Side-chain changes in a nanobody designed against UPF0342 protein PRVXT_000759

The target was UPF0342 protein PRVXT_000759 from Proteinivoraceae, possibly a single domain of it: MNVYDYAHKLVKAFKESDDYQQYKEVSEKIKSDSSSVKMLKDFRKKNFELQKLQMQGKEPSQEQMEQIQKLFETISLNKDIETFLMLEQRIGQTMSDIQKIIGDGIKLEFNPLEEEDASSQ

The starting nanobody, numbered sequentially along its chain, was: QVQLVESGGGLVQAGGSLRLSCAASGFTVSKSGVWWYRQAPGKEREWVAAILNFGGNKWYADSVKGRFTISRDNAKNTVYLQMNSLKPEDTAVYYCNVLPPSTTSDERNYWGQGTQVTVSA

Structure prediction before any mutation:
């Protein structure tokens, strides 16, 4: 069995997981409710603003954090959105863990760029 | 059902350290948003540090960034605020505010009773 056959088996196992099945189910519930879609869009917009601040080495203002807290309180009352976000986080962590296993296990030993830099100095 | 117990405050010399604790019961803190706030006499309450319940990122007010560290201990179901290099300006009552997942209660935004931190010159 070659590496591509194992990759397909990995995808199959992932799609058969409870987390992935629940994620797909709750995603359909959210798509059918415009209020839930709006709420998820608001969350993603705020999360993008936080990512931008993080890239700039900045922190949210008192007002920004207050707005974020109120949004997250509203999200916690919507069980479908809360479930979706928790599952997305767990699935994302699983994907990250898999990428790390692959990266750590298949580390290329030779780096021509590093040798090139050493000879030019 | 949901209970928060704040502790770890006290009197400390400038430059000293304290660790505040927020022990939770009735839910698991690993999936909860946690905000630390403080309120000095005659001033408005301000947020100090947060762990967001989605994404898990940690955020700090500019006035404490680099000196304070927020963390979770899942084994003890407790959230901490490690406060280093304390200044007289940090003197305040510190509050833990926790947003547990999956709650539908009107008390979704739980507050502790506060713990006093006093930093002498």
């Amino acid at each position: 069995m070659n590496v591509y056959d194992y990759a397909h088996k990995l995808v199959k196992a992932f799609k058969e997981s409870d987390d992935y099945q629940q994620y797909k189910e709750v995603s359909e519930k959210i798509k059918s409710d415009s209020s839930s879609v709006k709420m998820l869009k608001d969350f993603r917009k705020k999360n993008f603003e936080l990512q931008k601040l993080q890239m700039q080495g900045k922190e949210p203002s008192q007002e920004q954090m207050e707005q974020i807290q109120k949004l997250f309180e509203t999200i916690s009352l919507n069980k479908d959105i809360e479930t979706f976000l928790m599952l997305e986080q767990r699935i994302g962590q699983t994907m990250s863990d898999i990428q790390k296993i692959i990266g750590d296990g298949i580390k290329l030993e030779f780096n021509p760029l590093e040798e090139e830099d050493a000879s030019s100095q | 059902q949901v209970q928060l117990v704040e502790s770890g405050g006290g009197l400390v010399q400038a430059g000293g350290s304290l660790r505040l604790s927020c022990a939770a019961s009735g839910f698991t803190v690993s999936k909860s948003g946690v905000w630390w706030y403080r309120q000095a006499p005659g001033k408005e309450r301000e947020w100090v540090a947060a762990i967001l319940n989605f994404g898990g990122n940690k955020w700090y007010a500019d006035s404490v960034k680099g000196r304070f560290t927020i963390s979770r201990d899942n084994a003890k179901n407790t959230v901490y605020l490690q406060m280093n290099s304390l200044k007289p300006e940090d003197t305040a009552v510190y509050y833990c505010n926790v947003l547990p997942p999956s709650t539908t209660s009107d008390e979704r935004n739980y507050w502790g009773q506060g713990t006093q931190v006093t930093v002498s010159a």

Nothing was tested at the bench, so all structures and effects on binding are computed predictions.

The first mutant, G55I, replaced a CDR2 glycine that only grazed the target's Gln89. The result was a large predicted loss, and no reliable binding pose emerged. In this background, the loop may have been unable to accommodate a branched side chain.

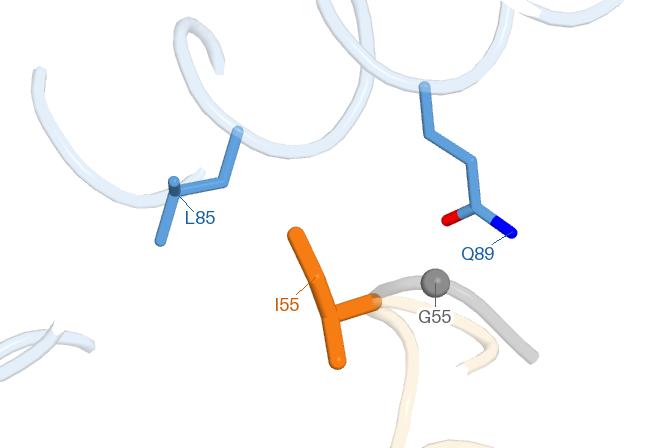
G55I beside the target's Leu85 and Gln89, with the old side chain in gray, the new one in orange and target residues in blue. Dashes in these pictures mark polar contacts in a single prediction; the discussion ignores those that don't recur across predictions.

N97H altered a CDR3 asparagine that was hydrogen-bonded to the target's Gln69. The modelled interface deteriorated sharply, leaving the nanobody's placement uncertain. Histidine can also form hydrogen bonds, but its larger ring probably could not reproduce the geometry of the amide.

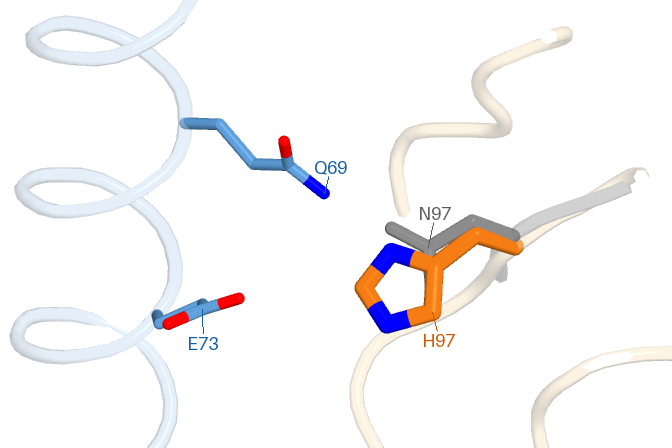
N97H laid onto the earlier design's pose, with the target's Gln69 and Glu73.

N53K/N109H combined two changes. Asn53 in CDR2 had brushed the target's Phe72 and Ser76, while Asn109 in CDR3 had lain against its Glu73 and formed a hydrogen bond with it. The pair was predicted to be very harmful and yielded no trustworthy pose. Either larger side chain might have crowded the target helix, but their effects could not be separated.

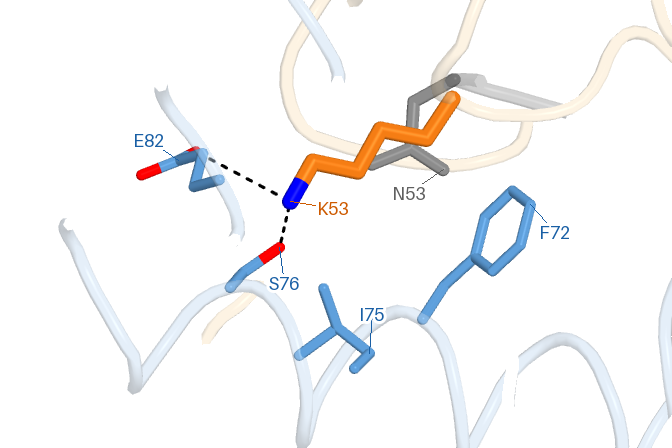
N53K with the target's Phe72, Ile75, Ser76 and Glu82.

W35F changed the CDR1 tryptophan that rested on Met65, Gln69 and Phe72 of the target. A predicted loss followed, and the complex could not be modelled with confidence. Phenylalanine is also aromatic, but its single ring was perhaps too small to span these successive helical turns.

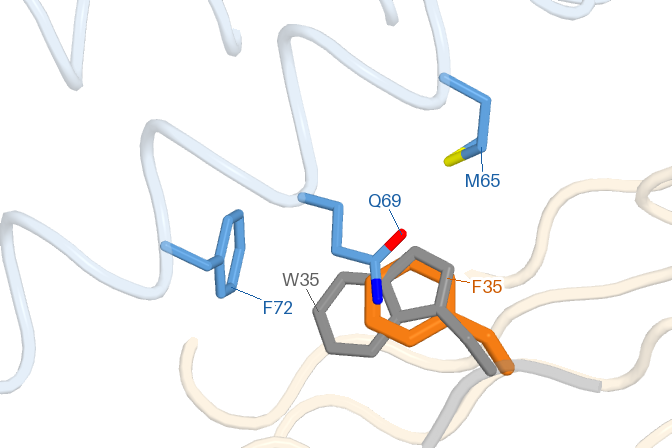
W35F with the target's Met65, Gln69 and Phe72.

A50P/L52I/W59Y fell entirely within CDR2. Ala50 had contacted the target's Met65, Leu52 its Phe72, and Trp59 its Leu50, Gln54, Glu59, Pro60 and Met65. The predicted loss was large, with no dependable pose. Proline may have distorted the strand, or the other changes may have spoiled the packing. The starting design remained the running best.

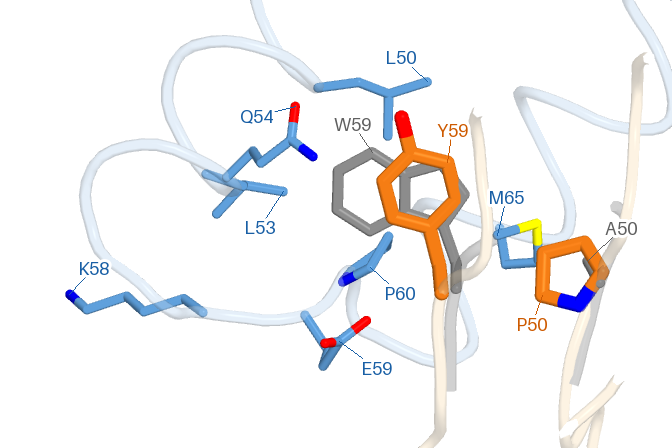
W59Y and A50P laid onto the earlier design's pose, with target residues including Leu50, Gln54, Pro60 and Met65.

In L99I/P101F, both changes lay in CDR3, where Leu99 had packed against the target's Phe72, Glu73 and Ser76, and Pro101 had scarcely reached its Glu82. The modelled interface improved, and this mutant became the running best. Ile99 contacted the target's Gln69, Phe72 and Glu73, while Phe101 covered its Ser76 and Glu82. Elsewhere, the binder's Lys31 met the target's Met86, and its Tyr37 lost a hydrogen bond to the target's Gln69. Fuller coverage of the surface plausibly explained the gain, although neither change was made alone.

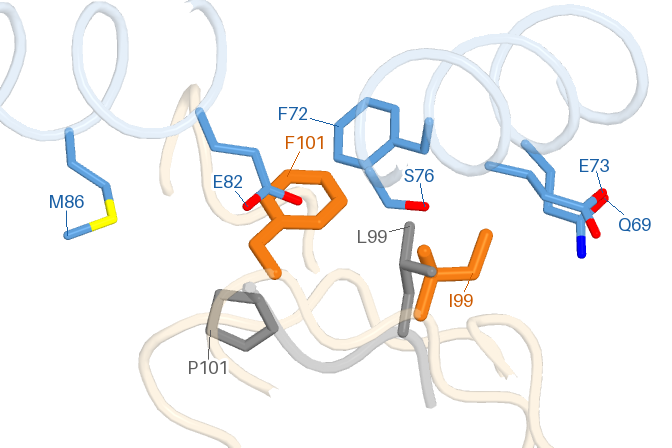
L99I and P101F with the target's Gln69, Phe72, Glu73, Ser76, Glu82 and Met86.

K31R/I99L/F101L altered the CDR1 lysine lying on the target's Met86, along with the two CDR3 residues just introduced against its Gln69, Phe72, Glu73, Ser76 and Glu82. This combination was predicted to be harmful. Arg31 lay against the target's Arg90, bringing positive charges together. Leu99 lacked the contact with the target's Gln69, and Leu101 touched its Glu82 and Met86 but not Ser76. Repulsion, poorer packing or both could have been responsible.

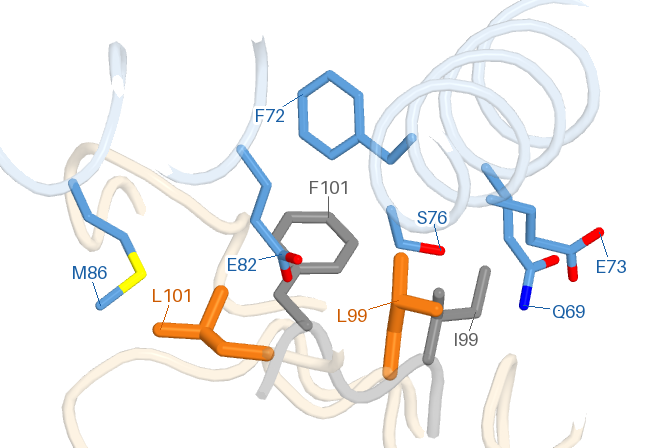
I99L and F101L with target residues including Gln69, Phe72, Ser76 and Met86.

N53D put a negative charge in place of a CDR2 amide that lightly touched the target's Phe72 and Gln89. It was predicted to be harmless, though not helpful, and was not retained. Asp53 still only skimmed the target's Phe72, suggesting that this marginal site tolerated a small charged group.

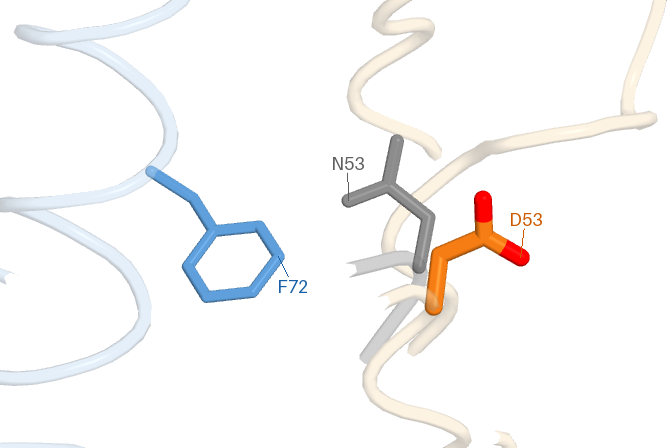
N53D beside the target's Phe72.

P100M/N109V replaced a CDR3 proline in faint contact with the target's Ser76 and Glu82, and the asparagine bonded to its Glu73. The modelled interface was essentially as good as before, so the running best stood. Met100 hardly touched the target, while Val109 kept the packing against Glu73 without the hydrogen bond. That bond thus seemed dispensable, although a new one between the binder's Tyr37 and the target's Glu66 may have compensated.

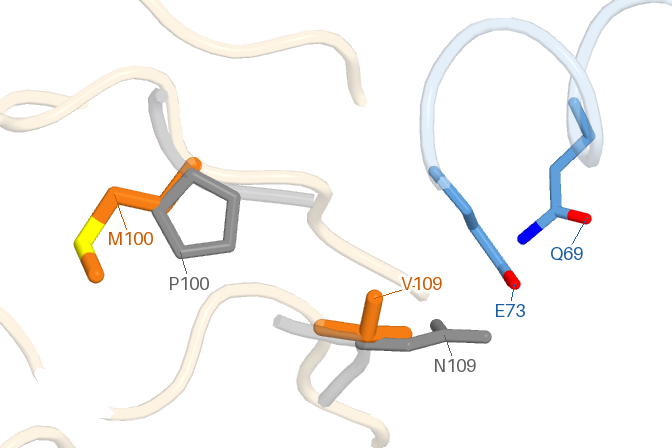
N109V and P100M with the target's Gln69 and Glu73.

I99M exchanged the CDR3 isoleucine that sat on the target's Gln69, Phe72 and Glu73. The outcome was a predicted loss. Met99 retained Phe72 and Glu73 but not Gln69, and the binder's Phe101 slipped off the target's Ser76. A compact side chain branched near the backbone probably seated the loop better than flexible methionine did.

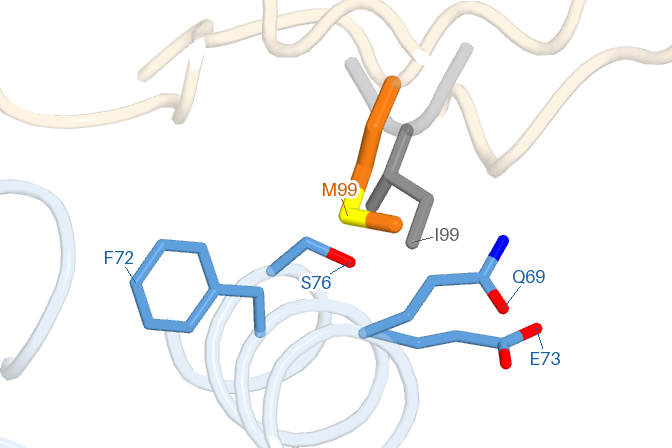
I99M with the target's Gln69, Phe72, Glu73 and Ser76.

A50Q enlarged the CDR2 alanine facing the target's Met65, and the modelled interface deteriorated. Gln50 still touched Met65, but the binder's Leu52 and Phe54 lost contact with the target's Ile68 and Phe43, respectively. A longer, polar side chain on this nonpolar patch likely displaced its neighbours.

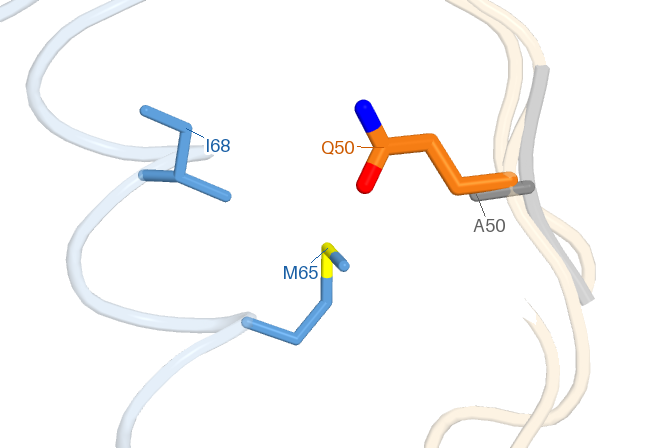
A50Q with the target's Met65 and Ile68.

G55I was then made in the running best, which carried L99I/P101F and in which Gly55 had no stable contact with the target. This time the change gave a predicted gain and was carried forward. Ile55 packed against the target's Phe43, as did the binder's Leu52, while its Phe54 left that ring. The binder's Lys31 also formed a salt bridge with the target's Glu82. Burial of nonpolar surface probably helped. The contacts did not explain the contrast with the first mutant, but the altered CDR3 may have anchored the nanobody well enough for CDR2 to adjust.

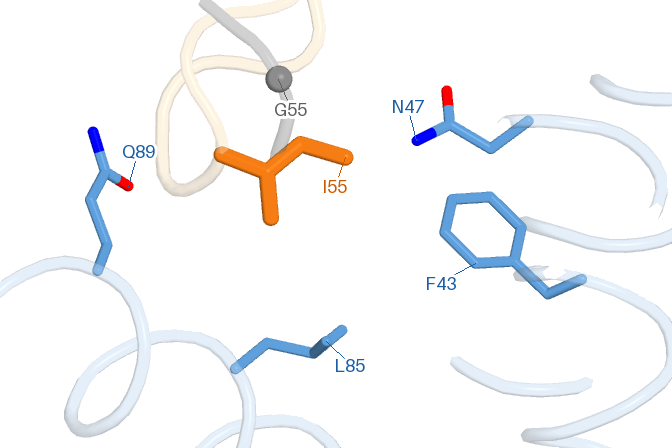
G55I with the target's Phe43, Asn47, Leu85 and Gln89.

G33P/N53V/P100A changed one residue in each CDR. Gly33 had grazed the target's Phe72, Asn53 had no persistent contact, and Pro100 had brushed its Ser76. Together the changes were predicted to be helpful, giving a new running best. Pro33 packed on the target's Phe72, whereas Val53 and Ala100 remained peripheral. The binder's Phe54 regained the target's Phe43, and its Ile55 extended to the target's Asn47 and Leu50, although the Lys31 salt bridge disappeared. Closer nonpolar packing was a likely cause, but no single change could be credited.

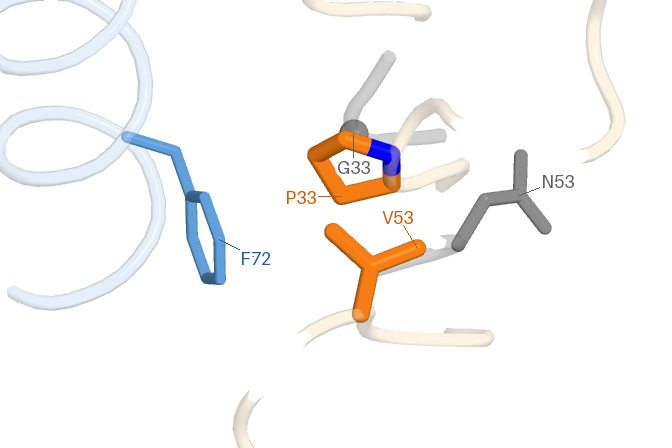
G33P and N53V beside the target's Phe72.

G56D/S102R/T104D introduced charges into CDR2 and CDR3. Of the original residues, only Ser102 had touched the target, weakly, at Glu82. The modelled interface deteriorated severely and the pose shifted. Asp56 just reached the target's Gln54, while Arg102 and Asp104 found no stable partners. The binder's Ala50 left the target's Met65, and its Tyr60 and Lys65 lost hydrogen bonds to the target's Glu59 and Gly57. Because these losses lay far from the CDR3 changes, an indirect effect on loop shape or orientation seemed likely.

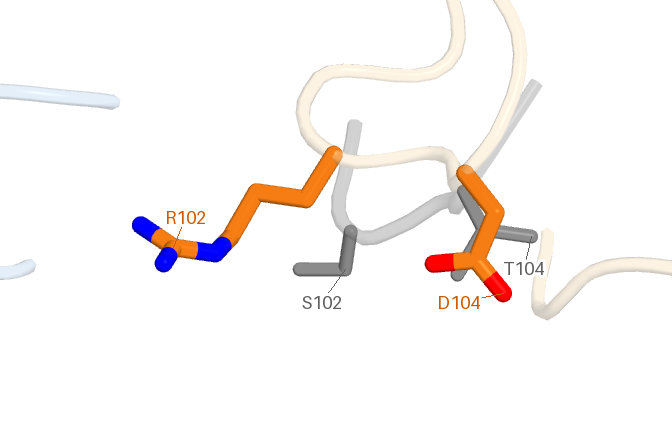
S102R and T104D, with the old binder laid onto the new pose and no target residue near enough to be drawn.

G56D was also made alone, replacing the CDR2 glycine that had no lasting target contact. There was no appreciable predicted gain or loss, and the change was not kept, although Asp56 formed a hydrogen bond with the target's Gln89. The preceding loss therefore probably required S102R, T104D or both.

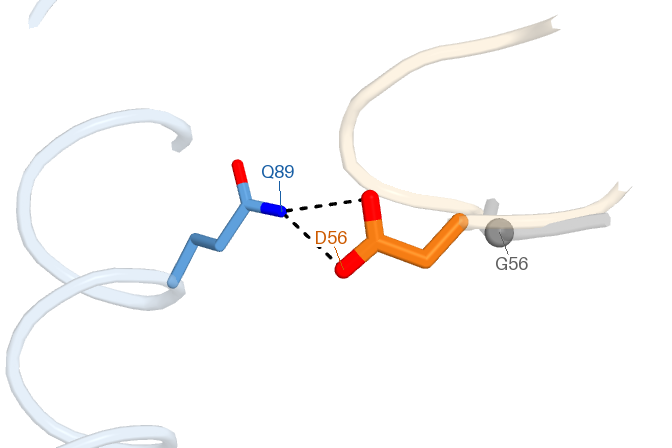
G56D with the target's Gln89.

F101G removed the CDR3 ring that by now lay across the target's Phe72, Ser76 and Glu82. The change was predicted to be harmful. Gly101 made no sustained contact, and the return of the hydrogen bond between the binder's Tyr37 and the target's Gln69 did not make up the difference. This supported a packing role for the ring, although glycine may also have loosened the loop.

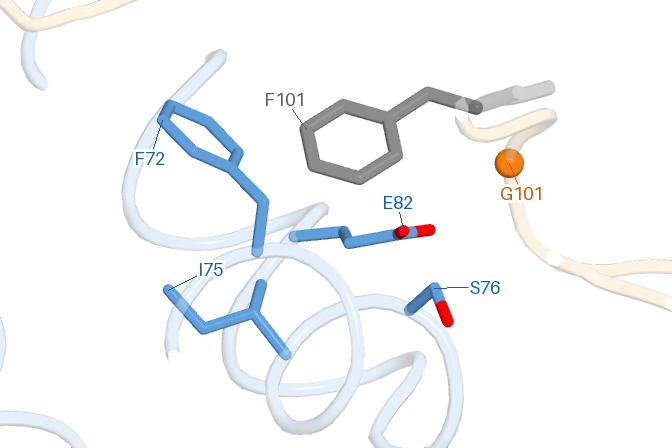
F101G with the target's Phe72, Ile75, Ser76 and Glu82.

The best design overall carried G33P/N53V/G55I/L99I/P100A/P101F, and its confidently modelled interface represented a large predicted gain over the start. Its sequence was: QVQLVESGGGLVQAGGSLRLSCAASGFTVSKSPVWWYRQAPGKEREWVAAILVFIGNKWYADSVKGRFTISRDNAKNTVYLQMNSLKPEDTAVYYCNVIAFSTTSDERNYWGQGTQVTVSA

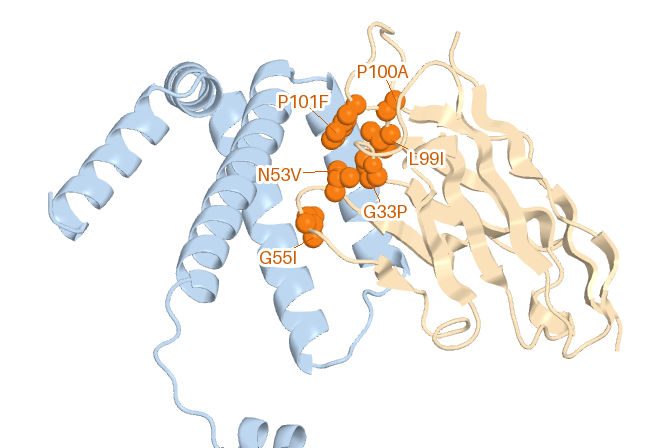
The whole final complex, with the target in pale blue, the binder in pale orange and side chains that differ from the start as orange spheres.

Overall, the predictions favored close nonpolar packing on the target's helices, centred on Phe72, which was surrounded by the binder's Pro33, Trp35, Leu52, Ile55, Ile99 and Phe101. They favored large aromatic residues at binder positions 35 and 101, branched isoleucine at 99, and small alanine at 50, where the target's Met65 also met the binder's Trp47 and Trp59. The patch around the target's Phe43 suited the binder's Phe54 and Ile55, although isoleucine helped only once CDR3 had changed. Among polar contacts, the binder's Asn97 appeared important opposite the target's Gln69, and its Tyr60 and Lys65 held the target's Gly57–Glu59 loop. Its Arg108 formed a salt bridge with the target's Glu82.

The predictions argued against shrinking the aromatic side chains at binder positions 35 and 101, and against histidine at 97, glutamine at 50 or methionine at 99. Less certainly, they disfavored proline at 50, arginine at 31 near the target's Arg90, and added charges at 102 and 104, all tried only in combinations. An extra hydrogen bond at the edge of the interface was not by itself enough for a predicted gain.